Mutating an antibody Fv against an H-type lectin domain

The surface that the antibody covered on its target, an H-type lectin domain protein from Pseudoruegeria, consisted mostly of loops. These were rich in aspartate and glycine and lay around a short helical stretch bearing a tyrosine, a tryptophan and a threonine. All structures and all effects of mutation described here were computed, not measured.

The target sequence was: MKDEVIRTPFIQQLLHLSSSSAVISATDELFNHVDTGDYMWTGDGERRVEMNFIFKQPFLDVPVMSIALSGADADQSTNLRFNLSAENVTATGFTAVFLTWDNTHIARASVSWTAIGPIAQPGAGRTSKTKG

The starting Fv, with its heavy chain (HC) and light chain (LC), was: VH: EVQLQQSGPELVKPGASVKISCKTSGYTFTKGLMYWVKQSLGKSLEWIGGNSPYSGKTTYKQFFKGKATLTVDKSSSTAYMELRSLTSEDSAVYYCARFVYIDGRRSEFWGQGTSVTVSS VL: DIVMTQSQKFMSTSVGDRVSVTCKSSQNVYSALAWYQQKPGQSPKALIYSASIRYSGVPDHFTGSGSGTDFTLTISNVQSADLAEYFCQQRSSSSSTFGGGTKLEIK

Modelled complex:
Amino acid sequence: MKDEVIRTPFIQQLLHLSSSSAVISATDELFNHVDTGDYMWTGDGERRVEMNFIFKQPFLDVPVMSIALSGADADQSTNLRFNLSAENVTATGFTAVFLTWDNTHIARASVSWTAIGPIAQPGAGRTSKTKG
Amino acid sequence: EVQLQQSGPELVKPGASVKISCKTSGYTFTKGLMYWVKQSLGKSLEWIGGNSPYSGKTTYKQFFKGKATLTVDKSSSTAYMELRSLTSEDSAVYYCARFVYIDGRRSEFWGQGTSVTVSS
Amino acid sequence: DIVMTQSQKFMSTSVGDRVSVTCKSSQNVYSALAWYQQKPGQSPKALIYSASIRYSGVPDHFTGSGSGTDFTLTISNVQSADLAEYFCQQRSSSSSTFGGGTKLEIK
Repeated sequence: MKDEVIRTPFIQQLLHLSSSSAVISATDELFNHVDTGDYMWTGDGERRVEMNFIFKQPFLDVPVMSIALSGADADQSTNLRFNLSAENVTATGFTAVFLTWDNTHIARASVSWTAIGPIAQPGAGRTSKTKG
Repeated sequence: EVQLQQSGPELVKPGASVKISCKTSGYTFTKGLMYWVKQSLGKSLEWIGGNSPYSGKTTYKQFFKGKATLTVDKSSSTAYMELRSLTSEDSAVYYCARFVYIDGRRSEFWGQGTSVTVSS
Repeated sequence: DIVMTQSQKFMSTSVGDRVSVTCKSSQNVYSALAWYQQKPGQSPKALIYSASIRYSGVPDHFTGSGSGTDFTLTISNVQSADLAEYFCQQRSSSSSTFGGGTKLEIK
């Protein structure tokens, strides 16, 4: 019997902006707590979900990060409260942090993040040697 | 019907440990948070901590860190609280409770309580 | 810890009356407040969460109100079955706390 669908969350897309810079981005569901009754949905007070990300290709230096809510399903009977941030940003990754508090109940949330920075091109050192 | 069935009364000596069980029936064990409360005779309720049977995430009140350990066993639909290094101040009735959603509506159910008496 | 104070430890009333049980917090708990009923010899029963929202199956003569630091549980048309102790609980911080309780006696 098939009990679950196997998928890779936050499939990262890489787009080269120039010979020396790129964008890496991903969008997916950060958490779903309504089906499990987990703490973002059934809990109270300060609560957080954290997820560590490793860039599919490391940057040469710390990238500029943007992270945003791309979807949310929340209890209509209480106020929506959250703070969403990219923390501990390095050339190799970062931590997404979703924080809520008080009587807020969040069933599920999706986020989109974007990293922009200097990146090595495949084969750049080999092809560049012959020309220069 | 949703029921939380707690283990029976405990009479223990100072310094010992006790492990209280809380079995869920009539509701999916992994859905909803559980938490534990202490009620000393003639006193108010004290929140001890809570856990998620699904994710295993556990939160403790600072005073109870090191005193209480919360665990779950999904296969038996049972949550546990172990109290260690017991003193007479640990004598109380201990409750488990959990949030429950029935037909999209939030309810909260409590176990019947487990009396722990620490006597020298 | 956030201290929850129920200044009235005992209240006497008659069937059909309206009573108000009060609860004050030592700091802002927004609307993250719950009310419980505990009848003699029984475990607590949850009545209200988020200051004013009744749990499923709770009679509508129980009404919660307030926000911030001052909260009230109102019992309209008191019935003999309402003989119990009532506790408030803040759920604003990660370390929840309860009030000392208010025992309601029916004349």

Residues were numbered sequentially along each chain, not by an antibody scheme. At the outset the HC lay mainly over the target from Thr36 to Thr42, while the LC met target Asp44, Gly45, Asp102 and Asn103. Each step made one mutation in the parent sequence, meaning the best design up to that point.

The first step changed HC serine 52 to glutamine in CDR-H2, where the serine had made a hydrogen bond to target Asp38. The mutation was predicted to be detrimental and was dropped. The variant could not be placed reliably on the target. Glutamine can also donate hydrogen bonds, but it was probably too long to reach the carboxylate as serine did.

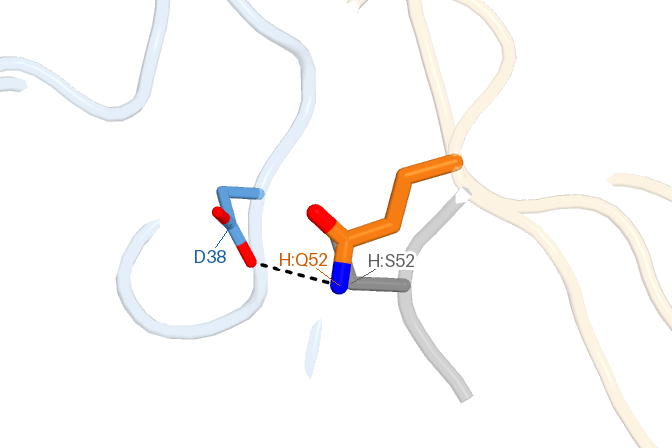
HC serine 52 to glutamine beside target Asp38, with the old side chain in gray, the new one in orange and the target in blue. Dashes in these pictures mark polar contacts in a single prediction; the text goes by what most predictions agree on, which may be fewer bonds.

The second step changed LC tyrosine 30 to isoleucine in CDR-L1, removing a ring that had rested against target Asp102. If tested, this variant was expected to fall behind the parent sequence, which was retained. Its binding geometry remained uncertain, although a branched hydrocarbon would plausibly have had little to offer an aspartate.

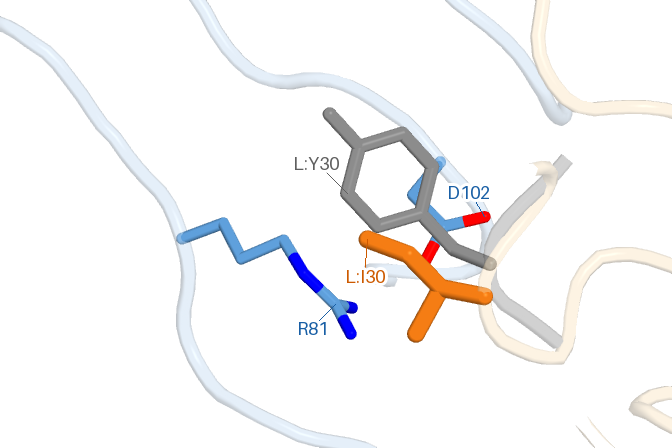
LC tyrosine 30 to isoleucine, overlaid on the parent's pose, with target Arg81 and Asp102.

Next came HC leucine 33 to arginine, at a CDR-H1 position that had packed against target Tyr39 and Thr42. The variant was predicted to bind less well and was set aside. No dependable arrangement of the complex emerged. A long, charged side chain presumably fitted poorly where leucine had made nonpolar contact with the helical stretch.

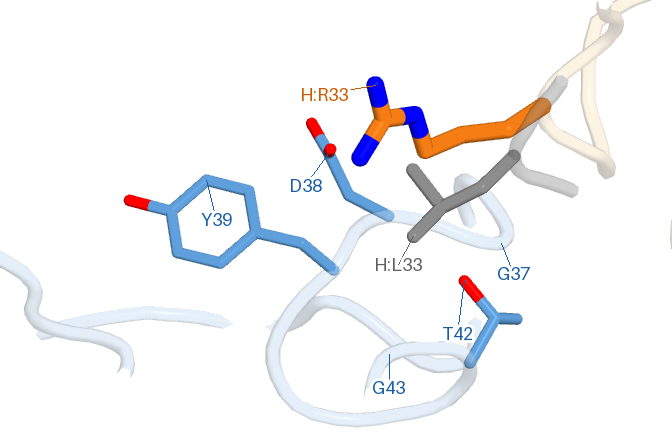
HC leucine 33 to arginine, with target Gly37, Asp38, Tyr39, Thr42 and Gly43.

In CDR-L2, the change of LC serine 50 to isoleucine replaced a hydrogen-bond partner of target Asn103. Weaker binding was computed, and the serine stayed. The new contacts could not be established, but isoleucine has no hydroxyl to offer an amide, and its bulk may have added to the cost.

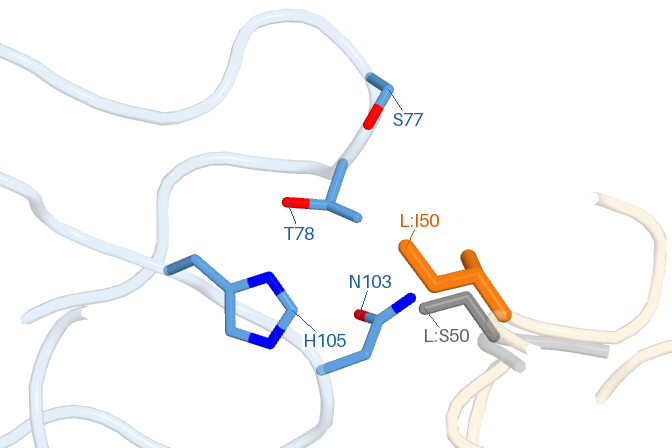
LC serine 50 to isoleucine, overlaid on the parent's pose, with target Ser77, Thr78, Asn103 and His105.

The fifth step changed LC alanine 32 to arginine in CDR-L1, where the alanine had touched target Asp102 and Asn103. With arginine, predicted binding came out weaker than for the parent sequence, and the mutation was discarded. The variant had no well-defined bound position. Although arginine can pair with aspartate, there may have been too little room for it here.

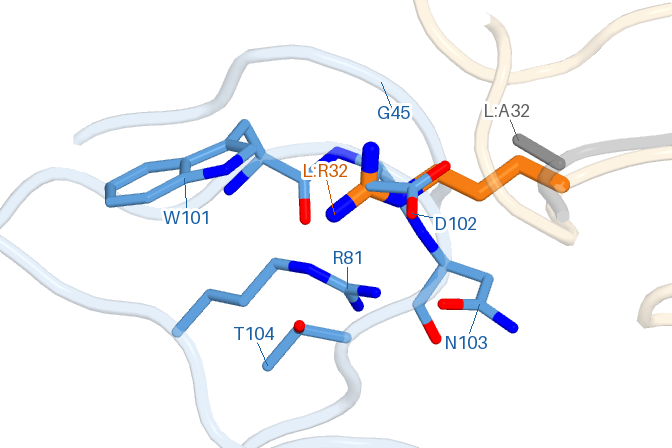
LC alanine 32 to arginine, overlaid on the parent's pose, with target residues including Arg81, Asp102 and Asn103.

The sixth step changed LC tyrosine 30 to serine, again removing the ring that lay against target Asp102. The prediction was strongly beneficial, and this variant became the parent sequence. The serine formed a hydrogen bond to Asp102, while LC Ser31 gained one to target Asn103 and LC Ser94 gained one to the backbone of target Glu46. HC Phe99 lost its contact with target Thr42, and HC Arg106 traded its hydrogen bond to target His105 for packing. Taken with the isoleucine result, this suggested that removing the ring was not enough: a small hydrogen-bond donor suited the carboxylate and perhaps let the neighbouring loops settle.

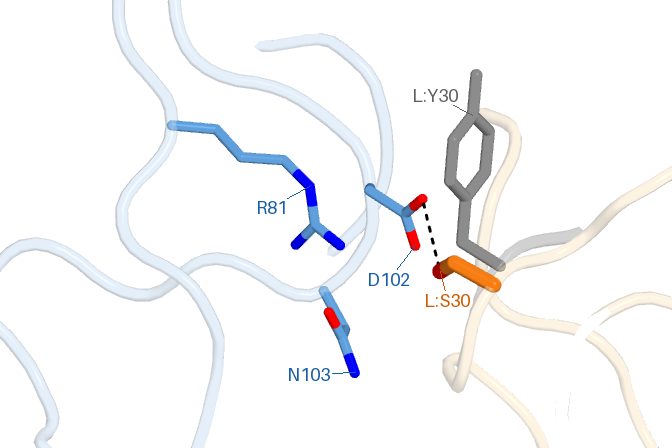
LC tyrosine 30 to serine, with target Arg81, Asp102 and Asn103.

The next mutation, LC serine 93 to glycine, affected a CDR-L3 residue that had only grazed target Gly45. In a test, the variant would have been expected to trail the parent sequence, so it was not kept. The glycine made a main-chain hydrogen bond with the backbone of target Glu46, but LC Ser94 lost its own bond there. HC Arg106 regained its hydrogen bond to target His105, and LC Ala32 its contact with target Asp102. These contacts did not explain the decline, though added loop flexibility may have contributed.

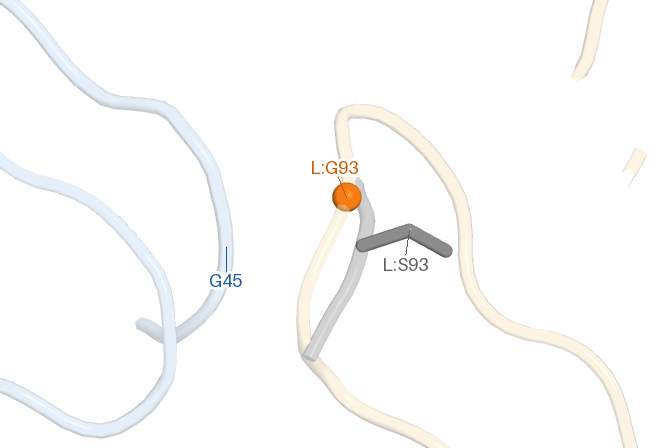
LC serine 93 to glycine, with target Gly45.

The eighth step changed HC lysine 57 to tyrosine in CDR-H2, where the lysine had lain against target Tyr39. The variant was predicted to bind better and became the parent sequence. The new ring also packed against Tyr39. HC Leu33 gained a backbone hydrogen bond to target Thr42 and a contact with target Gly43, while HC Arg106 ceased to pack against target His105. A flat, rigid ring probably made a better partner for the target's tyrosine than a flexible lysine had.

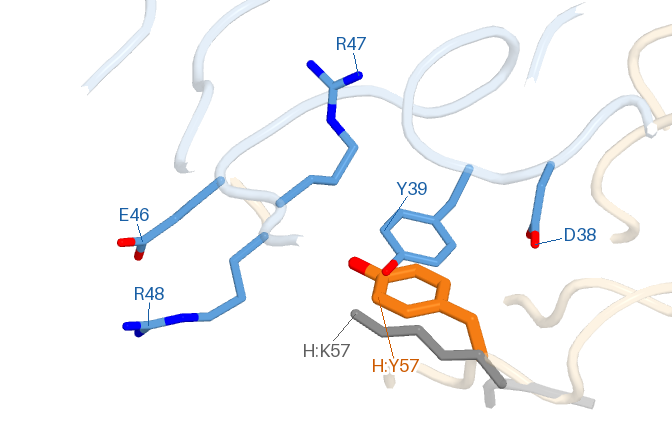
HC lysine 57 to tyrosine, with target Asp38, Tyr39, Glu46, Arg47 and Arg48.

The ninth step changed LC alanine 32 to glutamine, at a site that now rested on target Asn103. Much weaker binding was computed, and alanine was retained. No trustworthy bound structure was obtained. Since glutamine is neutral, the result pointed to size more than charge as the earlier difficulty with arginine.

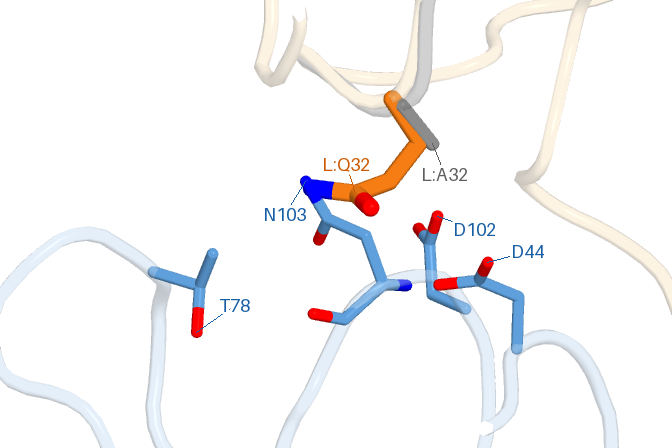
LC alanine 32 to glutamine, overlaid on the parent's pose, with target Asp44, Thr78, Asp102 and Asn103.

Changing LC alanine 32 to valine added two methyl groups at the same contact with target Asn103. Modelled binding came out far weaker than for the parent sequence, which stood unchanged. The complex was again poorly defined, and even a small branched side chain seemed to exceed the available space.

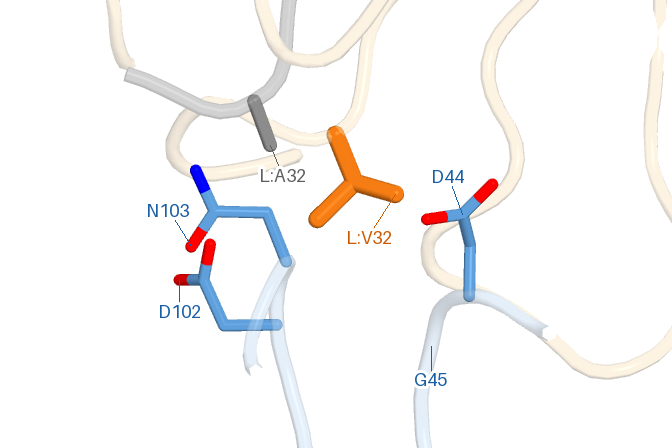
LC alanine 32 to valine, with target Asp44, Gly45, Asp102 and Asn103.

The following step changed HC tyrosine 57 to leucine, replacing the ring that lay on target Tyr39. The prediction was detrimental, and tyrosine was kept. Leucine still touched Tyr39, but HC Leu33 lost its backbone hydrogen bond to target Thr42, and HC Arg106 returned to packing against target His105. Hydrophobicity alone was apparently insufficient, and the shape of the ring or its hydroxyl probably mattered.

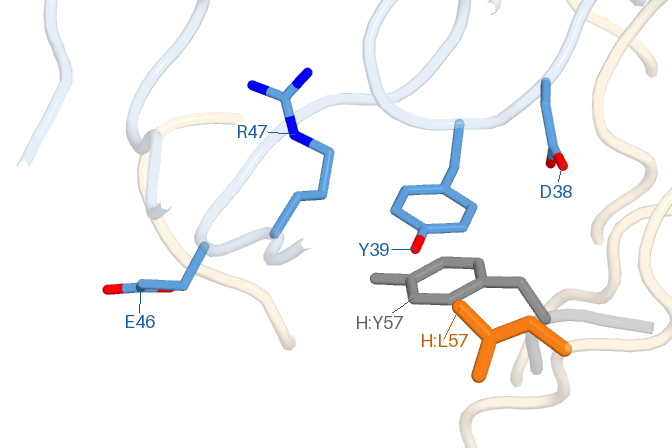
HC tyrosine 57 to leucine, with target Asp38, Tyr39, Glu46 and Arg47.

The twelfth step changed LC serine 92 to asparagine in CDR-L3, where the serine had hydrogen-bonded to target Asp102 through both backbone and side chain. If tested, the variant was expected to fall far behind the parent sequence, and it was dropped. Its contacts could not be assigned with confidence. The larger amide may have disturbed a close fit on which both kinds of bond depended.

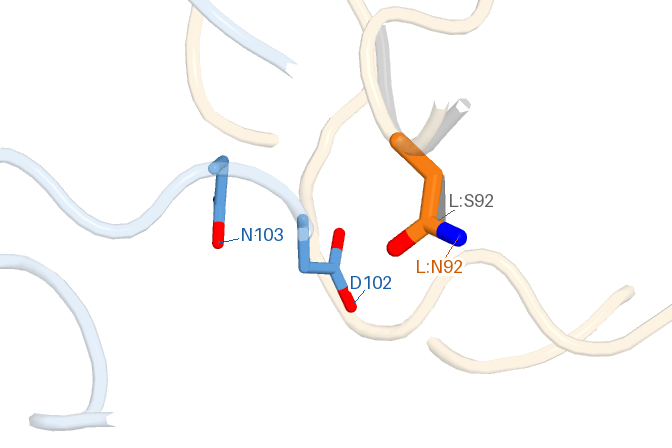
LC serine 92 to asparagine, overlaid on the parent's pose, with target Asp102 and Asn103.

Changing LC alanine 32 to tyrosine put an aromatic ring in place of the methyl group beside target Asn103. This variant was predicted to bind far worse and was not carried forward. It took up no reliable position on the target, consistent with crowding at this site.

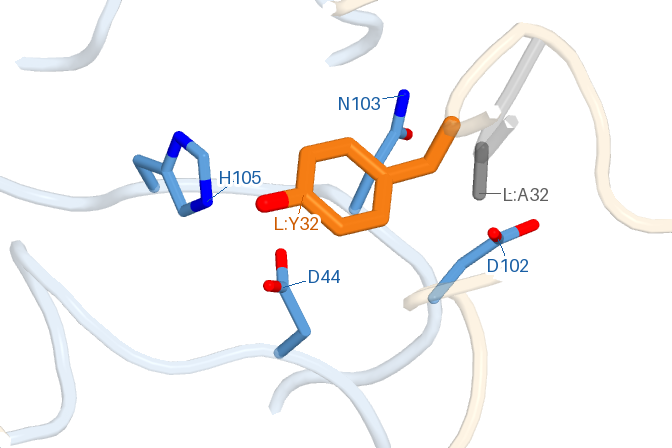
LC alanine 32 to tyrosine, overlaid on the parent's pose, with target Asp44, Asp102, Asn103 and His105.

The fourteenth step, LC alanine 32 to isoleucine, brought a larger aliphatic group to the contact with target Asn103. Computed binding was much weaker, and the parent sequence was retained. The bound geometry was once more unresolved. Charged, polar, aromatic and aliphatic replacements had all fared badly, leaving their greater size as the likeliest shared cause.

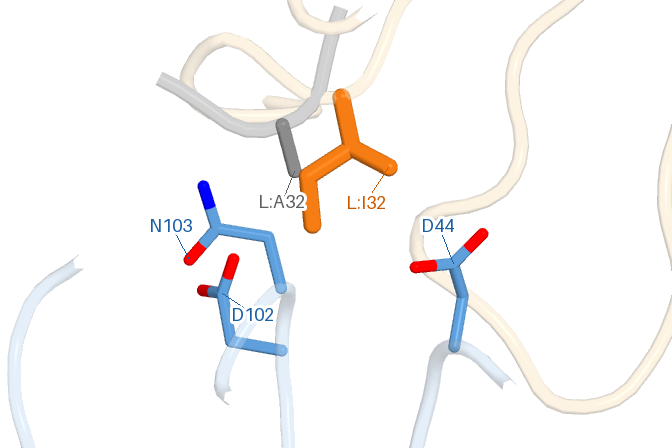
LC alanine 32 to isoleucine, with target Asp44, Asp102 and Asn103.

The next step changed HC arginine 106 to phenylalanine in CDR-H3. The arginine had formed a salt bridge with target Asp44 in the starting design, but by now it hydrogen-bonded to the backbone of target Thr42. With phenylalanine, predicted binding came out stronger, and the variant became the parent sequence. The ring packed against target Trp41, Asp75 and His105. HC Phe99 regained target Thr42 and LC Arg91 recovered a salt bridge with target Asp44, whereas HC Leu33 lost touch with target Gly43 and HC Tyr101 with target Thr42. The tryptophan and histidine probably favored an aromatic neighbour, and removing one arginine may have left Asp44 freer to pair with the other.

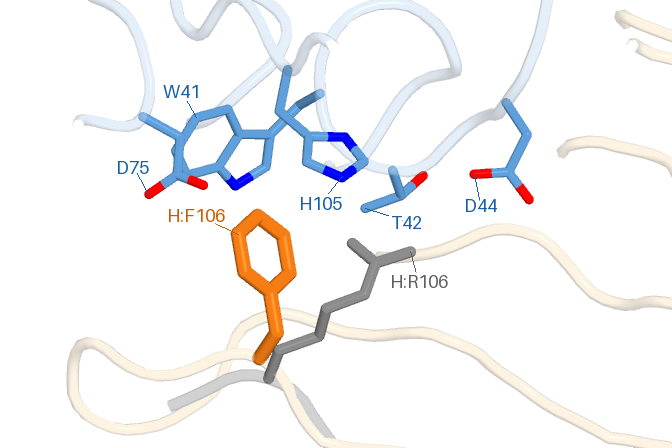
HC arginine 106 to phenylalanine, with target Trp41, Thr42, Asp44, Asp75 and His105.

In CDR-L1, the change of LC serine 31 to threonine altered a residue hydrogen-bonded to target Asn103. The mutation was predicted to be essentially inconsequential, and serine stayed. Threonine made the same bond, and its extra methyl group appeared neither to help nor to obstruct.

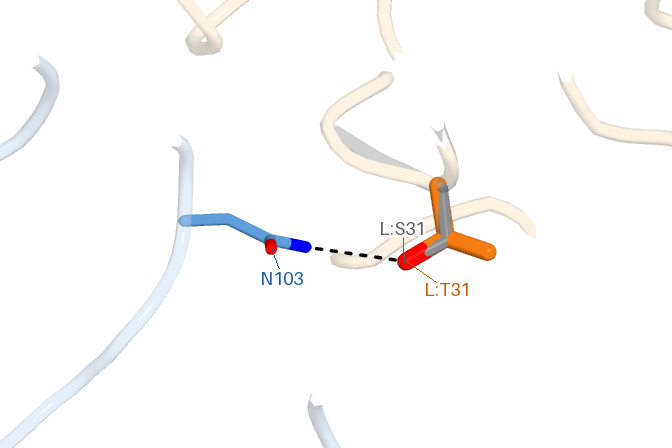
LC serine 31 to threonine, with target Asn103.

The seventeenth step changed LC arginine 91 to tyrosine in CDR-L3, where the arginine had both packed against target Asp44 and formed a salt bridge with it. The variant was expected to test behind the parent sequence and was not adopted. Tyrosine touched target Asp44 and Asn103, and HC Leu33 regained target Gly43, but the extra packing apparently did not repay the loss of the charge pair.

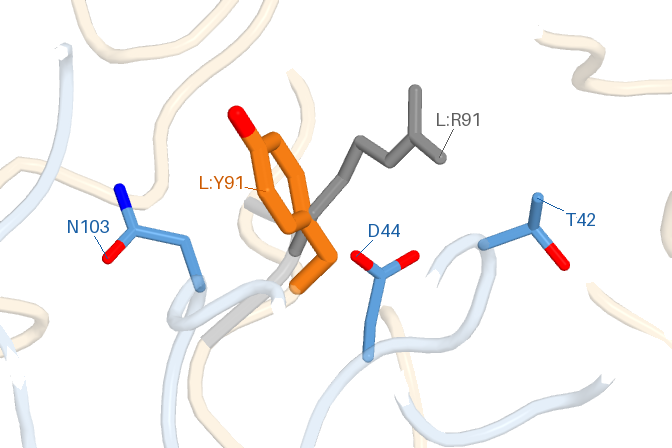
LC arginine 91 to tyrosine, with target Thr42, Asp44 and Asn103.

The best design overall combined LC tyrosine 30 to serine, HC lysine 57 to tyrosine and HC arginine 106 to phenylalanine. It was predicted to bind far better than the starting Fv, and its interface was modelled with confidence.

Its sequence was: VH: EVQLQQSGPELVKPGASVKISCKTSGYTFTKGLMYWVKQSLGKSLEWIGGNSPYSGYTTYKQFFKGKATLTVDKSSSTAYMELRSLTSEDSAVYYCARFVYIDGRFSEFWGQGTSVTVSS VL: DIVMTQSQKFMSTSVGDRVSVTCKSSQNVSSALAWYQQKPGQSPKALIYSASIRYSGVPDHFTGSGSGTDFTLTISNVQSADLAEYFCQQRSSSSSTFGGGTKLEIK

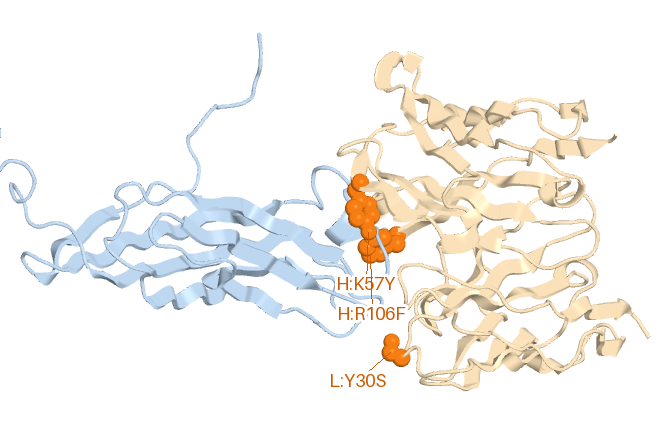
The whole final complex, with the target in pale blue, the binder in pale orange and the side chains that differ from the start as orange spheres.

Against this target, the predictions favored small polar side chains opposite the polar loops. LC Ser30 and Ser92 bonded to target Asp102, serine or threonine at LC position 31 to target Asn103, and HC Ser52 and Ser55 to target Asp38. Around the helical stretch they favored rings and nonpolar packing, with HC Tyr57 and Leu33 on target Tyr39 and HC Phe106 against target Trp41 and His105. Positive charge was preferred at LC position 91, facing target Asp44. HC Gly32, Tyr54, Phe99 and Tyr101 and LC Ser94 also carried the interface but, like HC Ser55, were never varied. The predictions argued against enlarging the serines at HC position 52 and LC positions 50 and 92, against arginine at HC position 33 and glycine at LC position 93, and most consistently against side chains larger than alanine at LC position 32.